Student: The target is bacterial 30S ribosomal protein S13: MGAPPVLTLAERQAALIKATAARQERARVKEQIKKGVIPLNEVLESQSPAILKMRVKALLEAIPGVGVMRAATIMERIGISEKRRVKGLGAQQLAALKSEFGVNS
The starting binder is a nanobody, numbered sequentially along its chain: DVQLQASGGGSVQAGGSLRLSCVASQNLSDNWRVGWYRQVPGSQRERVALIARDVILYAGSVEGRFTISRDNAKNSIYLQMNNLKPEDSAVYYCRASRRNEYWGQGTQVTVSS

Folding the sequences together gives this model.
């Protein structure tokens, strides 16, 4: 069995650029949730790899009026583990989050 | 209240490009979310791209090929579509939303292999 491929310098630099861009995207998303510009529901519909890797806890805590304690309470009630990422949400959990924040009103 | 007029659709061969435009009947401030959606007959409308201030989101299937932009001075929303594939064929609708949402009438994009 052959050794795993070794990344070139160019490939490592490209990976760093991509990782930096992903972190910046996640930060912008959290800021616009905090400012009320984008609702949680439209973020949850994203297929962006950066967004899909975000922890659900981080998104909830960005919502105005939802701090650490309230986010934890919501997640426990819905059955979402503390480390759960957006890509790991089941259909029922996604629907429950949408109902919690009034998207279906 | 807000009327959106979409244009720029058409027929192209796979690998080609199209630029969609959408003109709003009034100036939209930066706190309006704007986007493009697409729909094939018999399917639900799917989001292709969204702008919410400095947040820009793309569907995974179009990432790297499509670019959404807005020009508030011209009340316009654009979708540059490059390297088009037959599965991109759909009616494309622009959307603007804040408290309420408003939709354009749609523009047909047809990509032949």
């Amino acid at each position: 069995m052959g050794a795993p491929p070794v990344l070139t310098l160019a490939e490592r630099q490209a990976a760093l650029i991509k990782a930096t861009a992903a972190r910046q995207e996640r930060a912008r998303v959290k800021e616009q949730i905090k400012k009320g510009v984008i609702p949680l529901n439209e973020v949850l519909e994203s297929q962006s790899p950066a967004i899909l890797k975000m922890r659900v806890k981080a998104l909830l805590e960005a919502i105005p009026g939802v701090g650490v304690m309230r986010a934890a309470t919501i997640m426990e009630r819905i059955g979402i583990s503390e480390k759960r990422r957006v890509k790991g949400l089941g259909a029922q959990q996604l629907a429950a989050l949408k109902s919690e924040f009034g998207v279906n009103s | 209240d807000v009327q959106l007029q979409a244009s720029g659709g058409g027929s192209v061969q796979a690998g080609g490009s199209l630029r969609l435009s959408c003109v709003a009947s009034q100036n939209l401030s930066d706190n309006w979310r704007v986007g493009w959606y697409r729909q094939v007959p018999g399917s639900q409308r799917e989001r292709v791209a969204l702008i919410a201030r400095d947040v820009i989101l793309y569907a995974g299937s179009v990432e790297g090929r499509f670019t959404i932009s807005r020009d508030n001075a011209k009340n316009s929303i654009y979708l540059q579509m490059n390297n088009l594939k037959p599965e991109d064929s759909a009616v494309y609708y622009c959307r603007a939303s804040r408290r309420n949402e408003y939709w354009g009438q749609g523009t047909q994009v047809t990509v032949s292999s």
Where do they meet?

Tutor: The site spans the target's helical residues E25, R28, V29, Q32, E42, V43, E45 and I51, and loop residues V37 to P39 and S46 to S48. All structures and binding changes here are computed, not measured. Each mutant is made from the running best and compared with it.

Student: Binder S97, in CDR3, grazes the target's E42. What is the expected effect of S97→D?

Tutor: It is expected to diminish binding sharply, and no reliable pose emerges. A carboxylate beside E42 probably repels it.

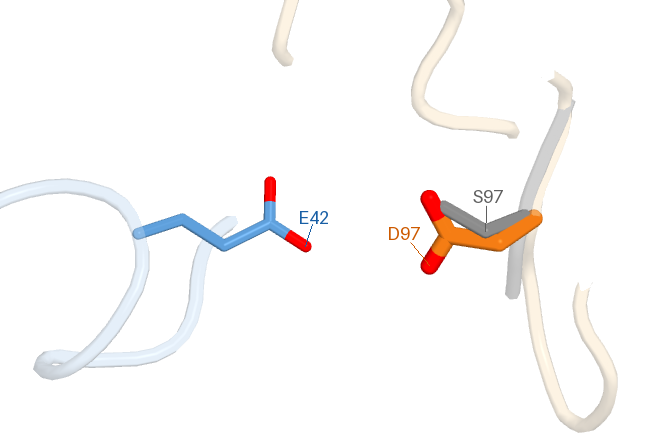
S97→D overlaid on the earlier pose near E42, with the old side chain gray, the new one orange and target residues blue. Throughout, dashed lines are the polar contacts of just the one model drawn; the text follows the consensus of the predictions, so the two can differ.

Student: In CDR1, binder R33 salt-bridges to the target's E42, hydrogen-bonds to V37's backbone and lies against I38 and P39. In CDR2, D54 hydrogen-bonds to R28 and Q32, and L57 touches S46. Does R33→H/D54→Y/L57→F hurt?

Tutor: Yes, predicted binding suffers badly, and the placement becomes uncertain. Lost polar contacts or added bulk could be responsible, but no single mutation can be blamed.

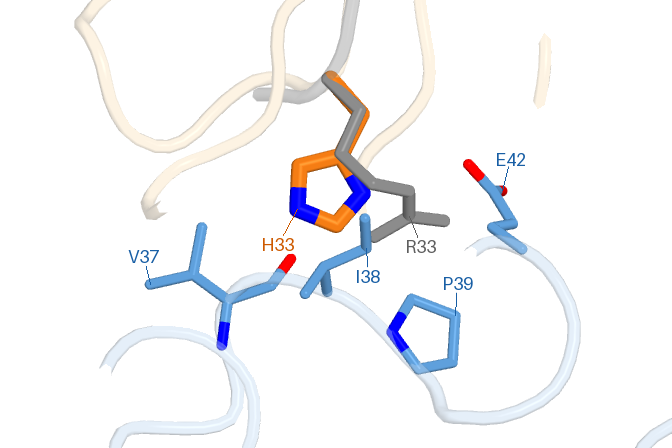
R33→H overlaid on the earlier pose, with target V37, I38, P39 and E42.

Student: Binder R95, in CDR3, also salt-bridges to E42. Does R95→N weaken or strengthen the association?

Tutor: It greatly weakens it in the model, leaving no dependable pose. Asparagine presumably lacks the reach and charge to pair with E42.

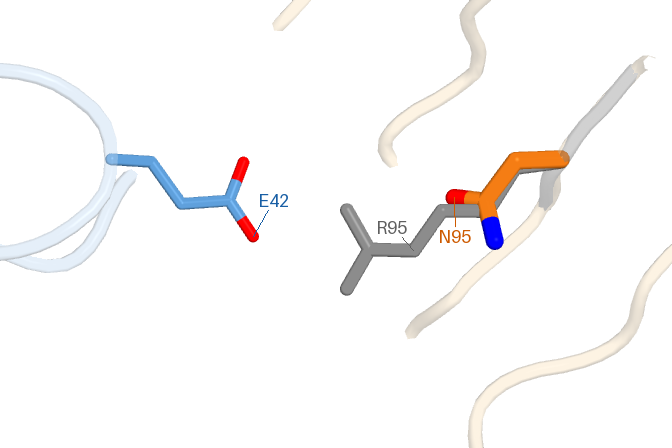
R95→N overlaid on the earlier pose, with target E42.

Student: Binder R53, in CDR2, rests against the target's Q32 and V37, near K35. In which direction does R53→H push binding?

Tutor: Upward, by prediction, making this the running best. H53 touches Q32 and hydrogen-bonds to it. Removing a positive charge near K35 likely helps too, although R33 loses its contact with E42.

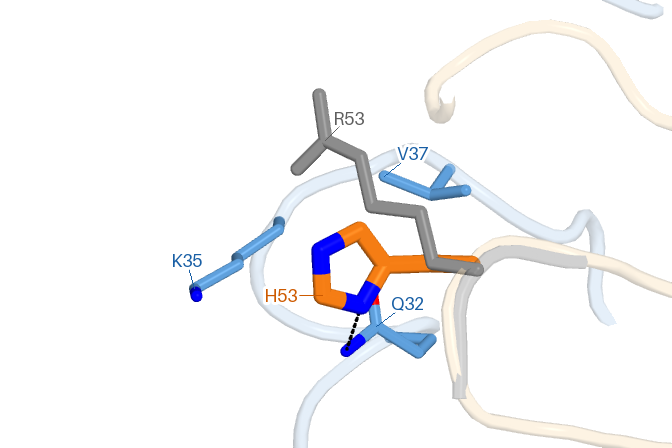
R53→H with target Q32, K35 and V37.

Student: Binder N31, in CDR1, brushes the target's V37, D54 holds R28 and Q32, and I56, in CDR2, skims E25. Any penalty from N31→Y/D54→Q/I56→L?

Tutor: Yes, a heavy predicted penalty, with no trustworthy pose. Both mutants replacing D54 fare poorly, which hints that its charge suits R28, but each carries other mutations.

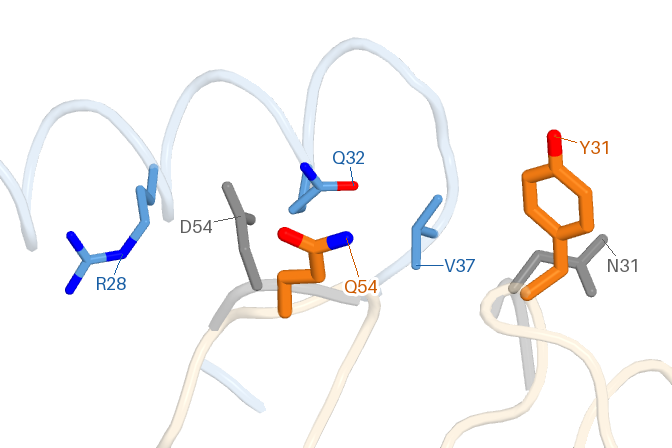
D54→Q and N31→Y overlaid on the earlier pose, with target R28, Q32 and V37.

Student: Binder V55, in CDR2, sits against the target's R28, V29 and Q32. What should V55→W do?

Tutor: It is expected to reduce binding greatly. The model cannot place this mutant with confidence; perhaps the large ring is hard to accommodate with its present neighbors.

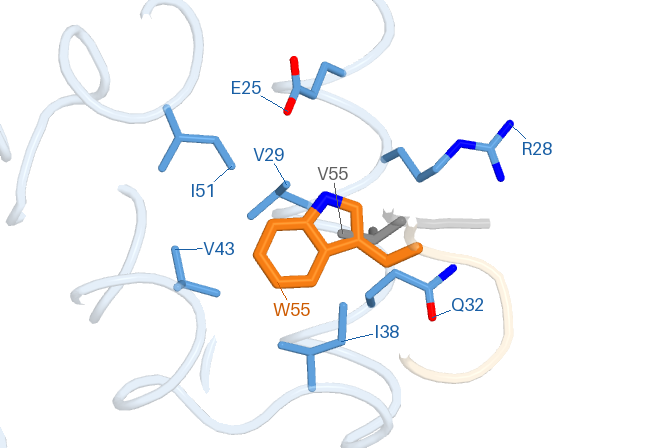
V55→W with target E25, R28, V29, Q32, I38, V43 and I51.

Student: Binder R33 now contacts the target's V37 backbone, I38 and P39. Before I order R33→Y, does it hurt?

Tutor: Yes, computed binding suffers severely, without a convincing pose. This design may depend on arginine's hydrogen bond to V37, though that is a guess.

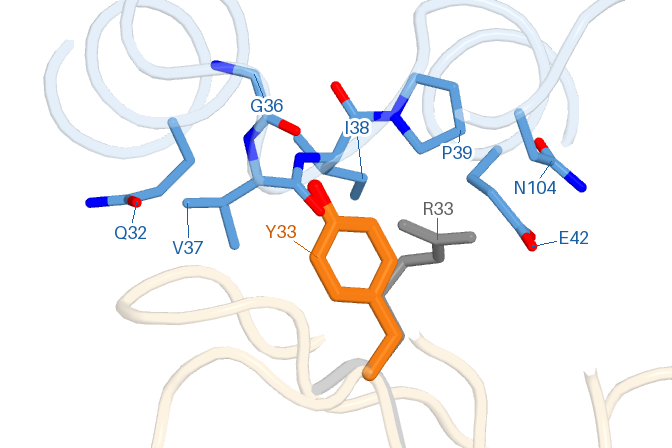
R33→Y overlaid on the earlier pose, with target V37, I38, P39 and E42 among the residues drawn.

Student: Binder H53 hydrogen-bonds to the target's Q32, V55 touches R28, V29 and Q32, and L57 now only skims I38, E42, S46 and I51. Does H53→N/V55→W/L57→D weaken or strengthen the association?

Tutor: It is predicted to strengthen it, and all three mutations enter the running best. N53 touches Q32. W55 hydrogen-bonds to E25 and spreads over V29, I38, V43, S46 and I51. D57 hydrogen-bonds to S46, despite lying near the negative E25. Elsewhere, R33 regains its E42 salt bridge, while framework R47 switches its own from E42 to E45.

Covering that largely hydrophobic patch plausibly helps. But V55→W alone does badly, so its value apparently depends on the changes at 53, 57 or both.

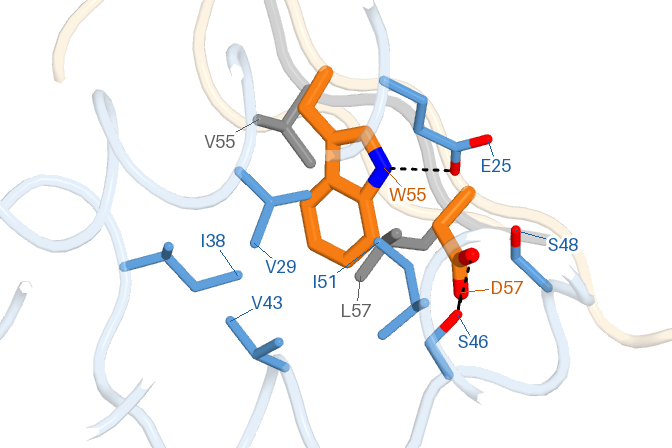
V55→W and L57→D with target E25, V29, I38, V43, S46, S48 and I51.

Student: Binder R33 now salt-bridges to E42, hydrogen-bonds to V37's backbone and lies along I38 and P39. Which way does R33→Y push binding here?

Tutor: Upward in the prediction, so it joins the running best. Y33 lies against I38, P39 and E42 and hydrogen-bonds to E42. R47's salt bridge returns to E42, N53 hydrogen-bonds to Q32, and W55 trades S46 for R28. Tyrosine seems to suit a nonpolar surface ending in a carboxylate, but only with this remodelled CDR2, given its earlier result.

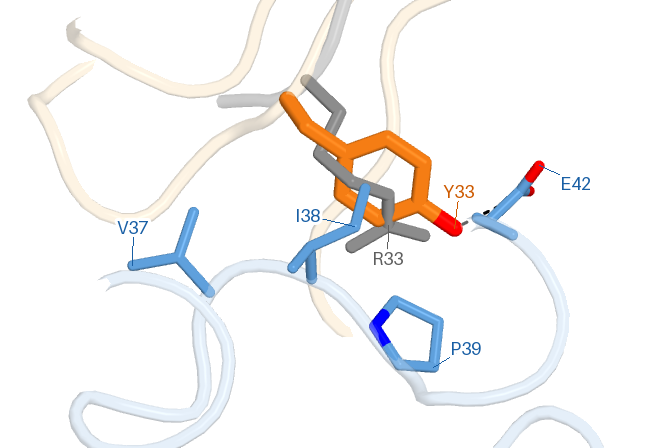
R33→Y with target V37, I38, P39 and E42.

Student: Any penalty from Y33→G, given that binder Y33 covers I38 and P39 and bonds to E42?

Tutor: Yes, a large one is predicted. G33 merely brushes V37, and W55 slips from R28 to S46. With no side chain, both the packing and the hydrogen bond vanish, which likely explains the drop.

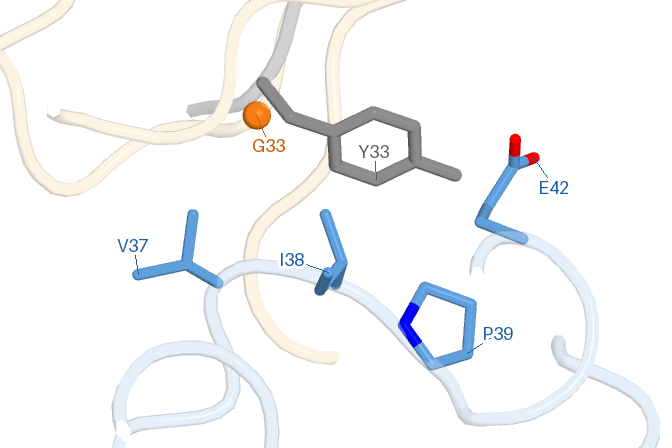
Y33→G with target V37, I38, P39 and E42.

Student: And the expected effect of Y33→I, replacing that same ring against I38, P39 and E42?

Tutor: Binding is expected to fall steeply. I33 still touches P39 and E42, but loses I38 and the hydrogen bond. Binder D54 also lets go of R28, despite new contacts elsewhere. Hydrophobicity alone appears insufficient without tyrosine's reach and hydroxyl.

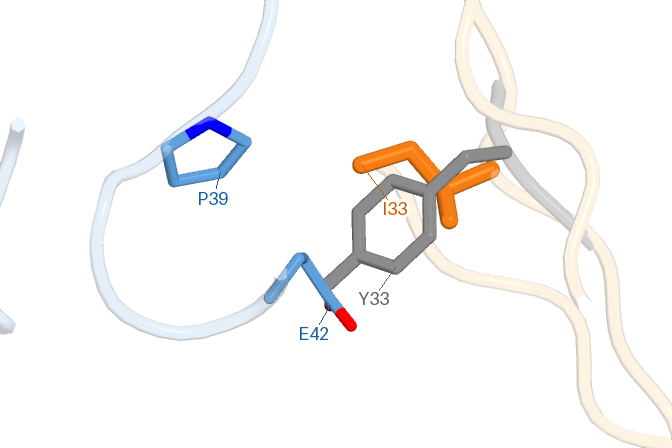
Y33→I with target P39 and E42, the old binder overlaid on the new pose.

Student: Binder D57 hydrogen-bonds to the target's S46 but sits near E25. Does D57→N hurt?

Tutor: Yes, predicted binding suffers greatly, and no firm pose remains. Asparagine should ease the repulsion and could still hydrogen-bond, so the contacts don't explain this.

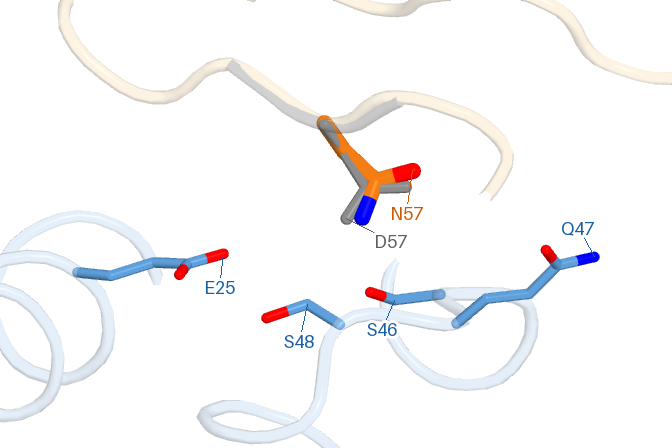
D57→N overlaid on the earlier pose, with target E25, S46, Q47 and S48.

Student: Binder R95 still salt-bridges to E42. Does R95→L weaken or strengthen the association?

Tutor: It weakens the modelled association drastically, leaving the pose unresolved. Leucine, like asparagine, cannot form that salt bridge, suggesting the positive charge matters.

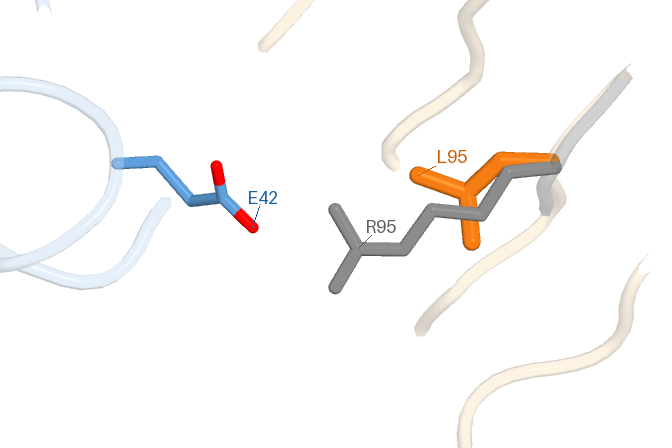
R95→L overlaid on the earlier pose, with target E42.

Student: Binder A59, in CDR2, lightly touches the target's Q47. In which direction does A59→T push binding?

Tutor: Nowhere much; predicted binding stays about level, and the running best keeps A59. T59 hydrogen-bonds to Q47, but at the interface's edge that may only replace a bond to water.

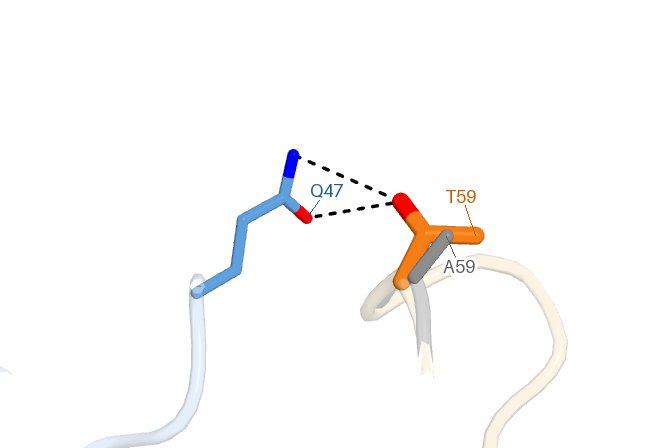
A59→T with target Q47.

Student: Binder L50, in CDR2, has only glancing contact with the target's I38 and E42. Any penalty from L50→F?

Tutor: Yes, a steep computed penalty. F50 presses against E42, while Y33 loses its I38 contact and E42 hydrogen bond, and N53's hydrogen bond moves from Q32 to V37's backbone. The added ring probably disturbs better interactions than it makes.

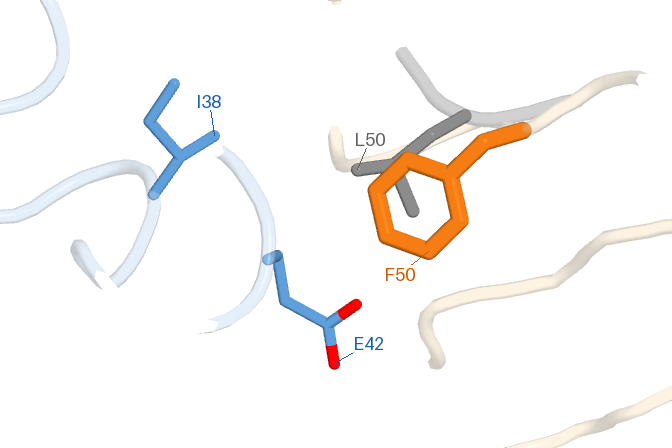
L50→F with target I38 and E42.

Student: Binder A52, in CDR2, nestles against the target's Q32 and I38. What do you expect from A52→H?

Tutor: Much weaker predicted binding, with no credible pose. There is probably too little room for a ring.

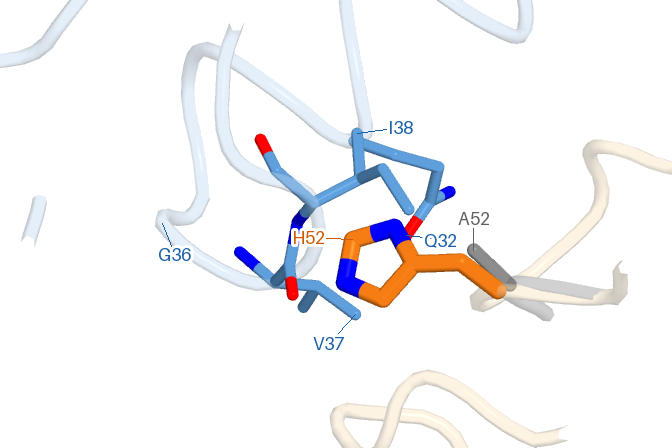
A52→H overlaid on the earlier pose, with target Q32, G36, V37 and I38.

Student: Which design is best overall?

Tutor: The one carrying R33→Y/R53→N/V55→W/L57→D. It is predicted to bind far better than the start, with a confidently modelled interface: DVQLQASGGGSVQAGGSLRLSCVASQNLSDNWYVGWYRQVPGSQRERVALIANDWIDYAGSVEGRFTISRDNAKNSIYLQMNNLKPEDSAVYYCRASRRNEYWGQGTQVTVSS

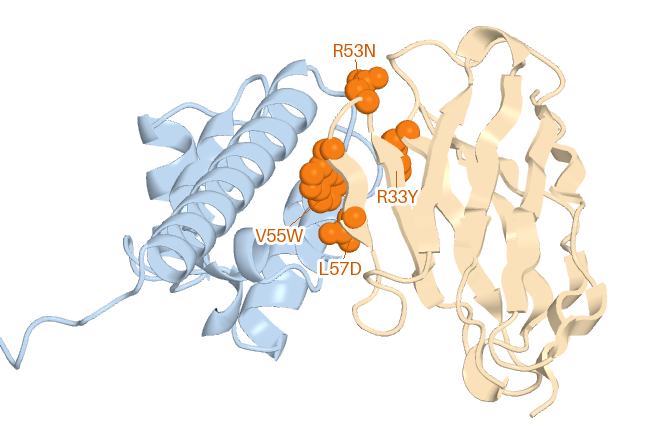
The whole final complex, with the target pale blue, the binder pale orange and side chains that differ from the start as orange spheres.

Student: So what does this target want from a binder?

Tutor: The predictions favor surrounding the target's E42 with positive charges and hydrogen-bond donors, here binder R95, R47 and Y33, whose ring also covers I38 and P39. They favor tryptophan at binder position 55 over the target's V29, I38 and V43, accompanied by a neutral polar residue at 53 for Q32 and aspartate at 57 for S46. Binder D54 supplies a negative partner for R28, though it is never tested alone.

They disfavor an acid at binder position 97, removing the charge at 95 or 57, shrinking Y33, and rings at 50 or 52. Context matters too: W55 and Y33 are each favored only once other residues have changed, so judge them together with their neighbors.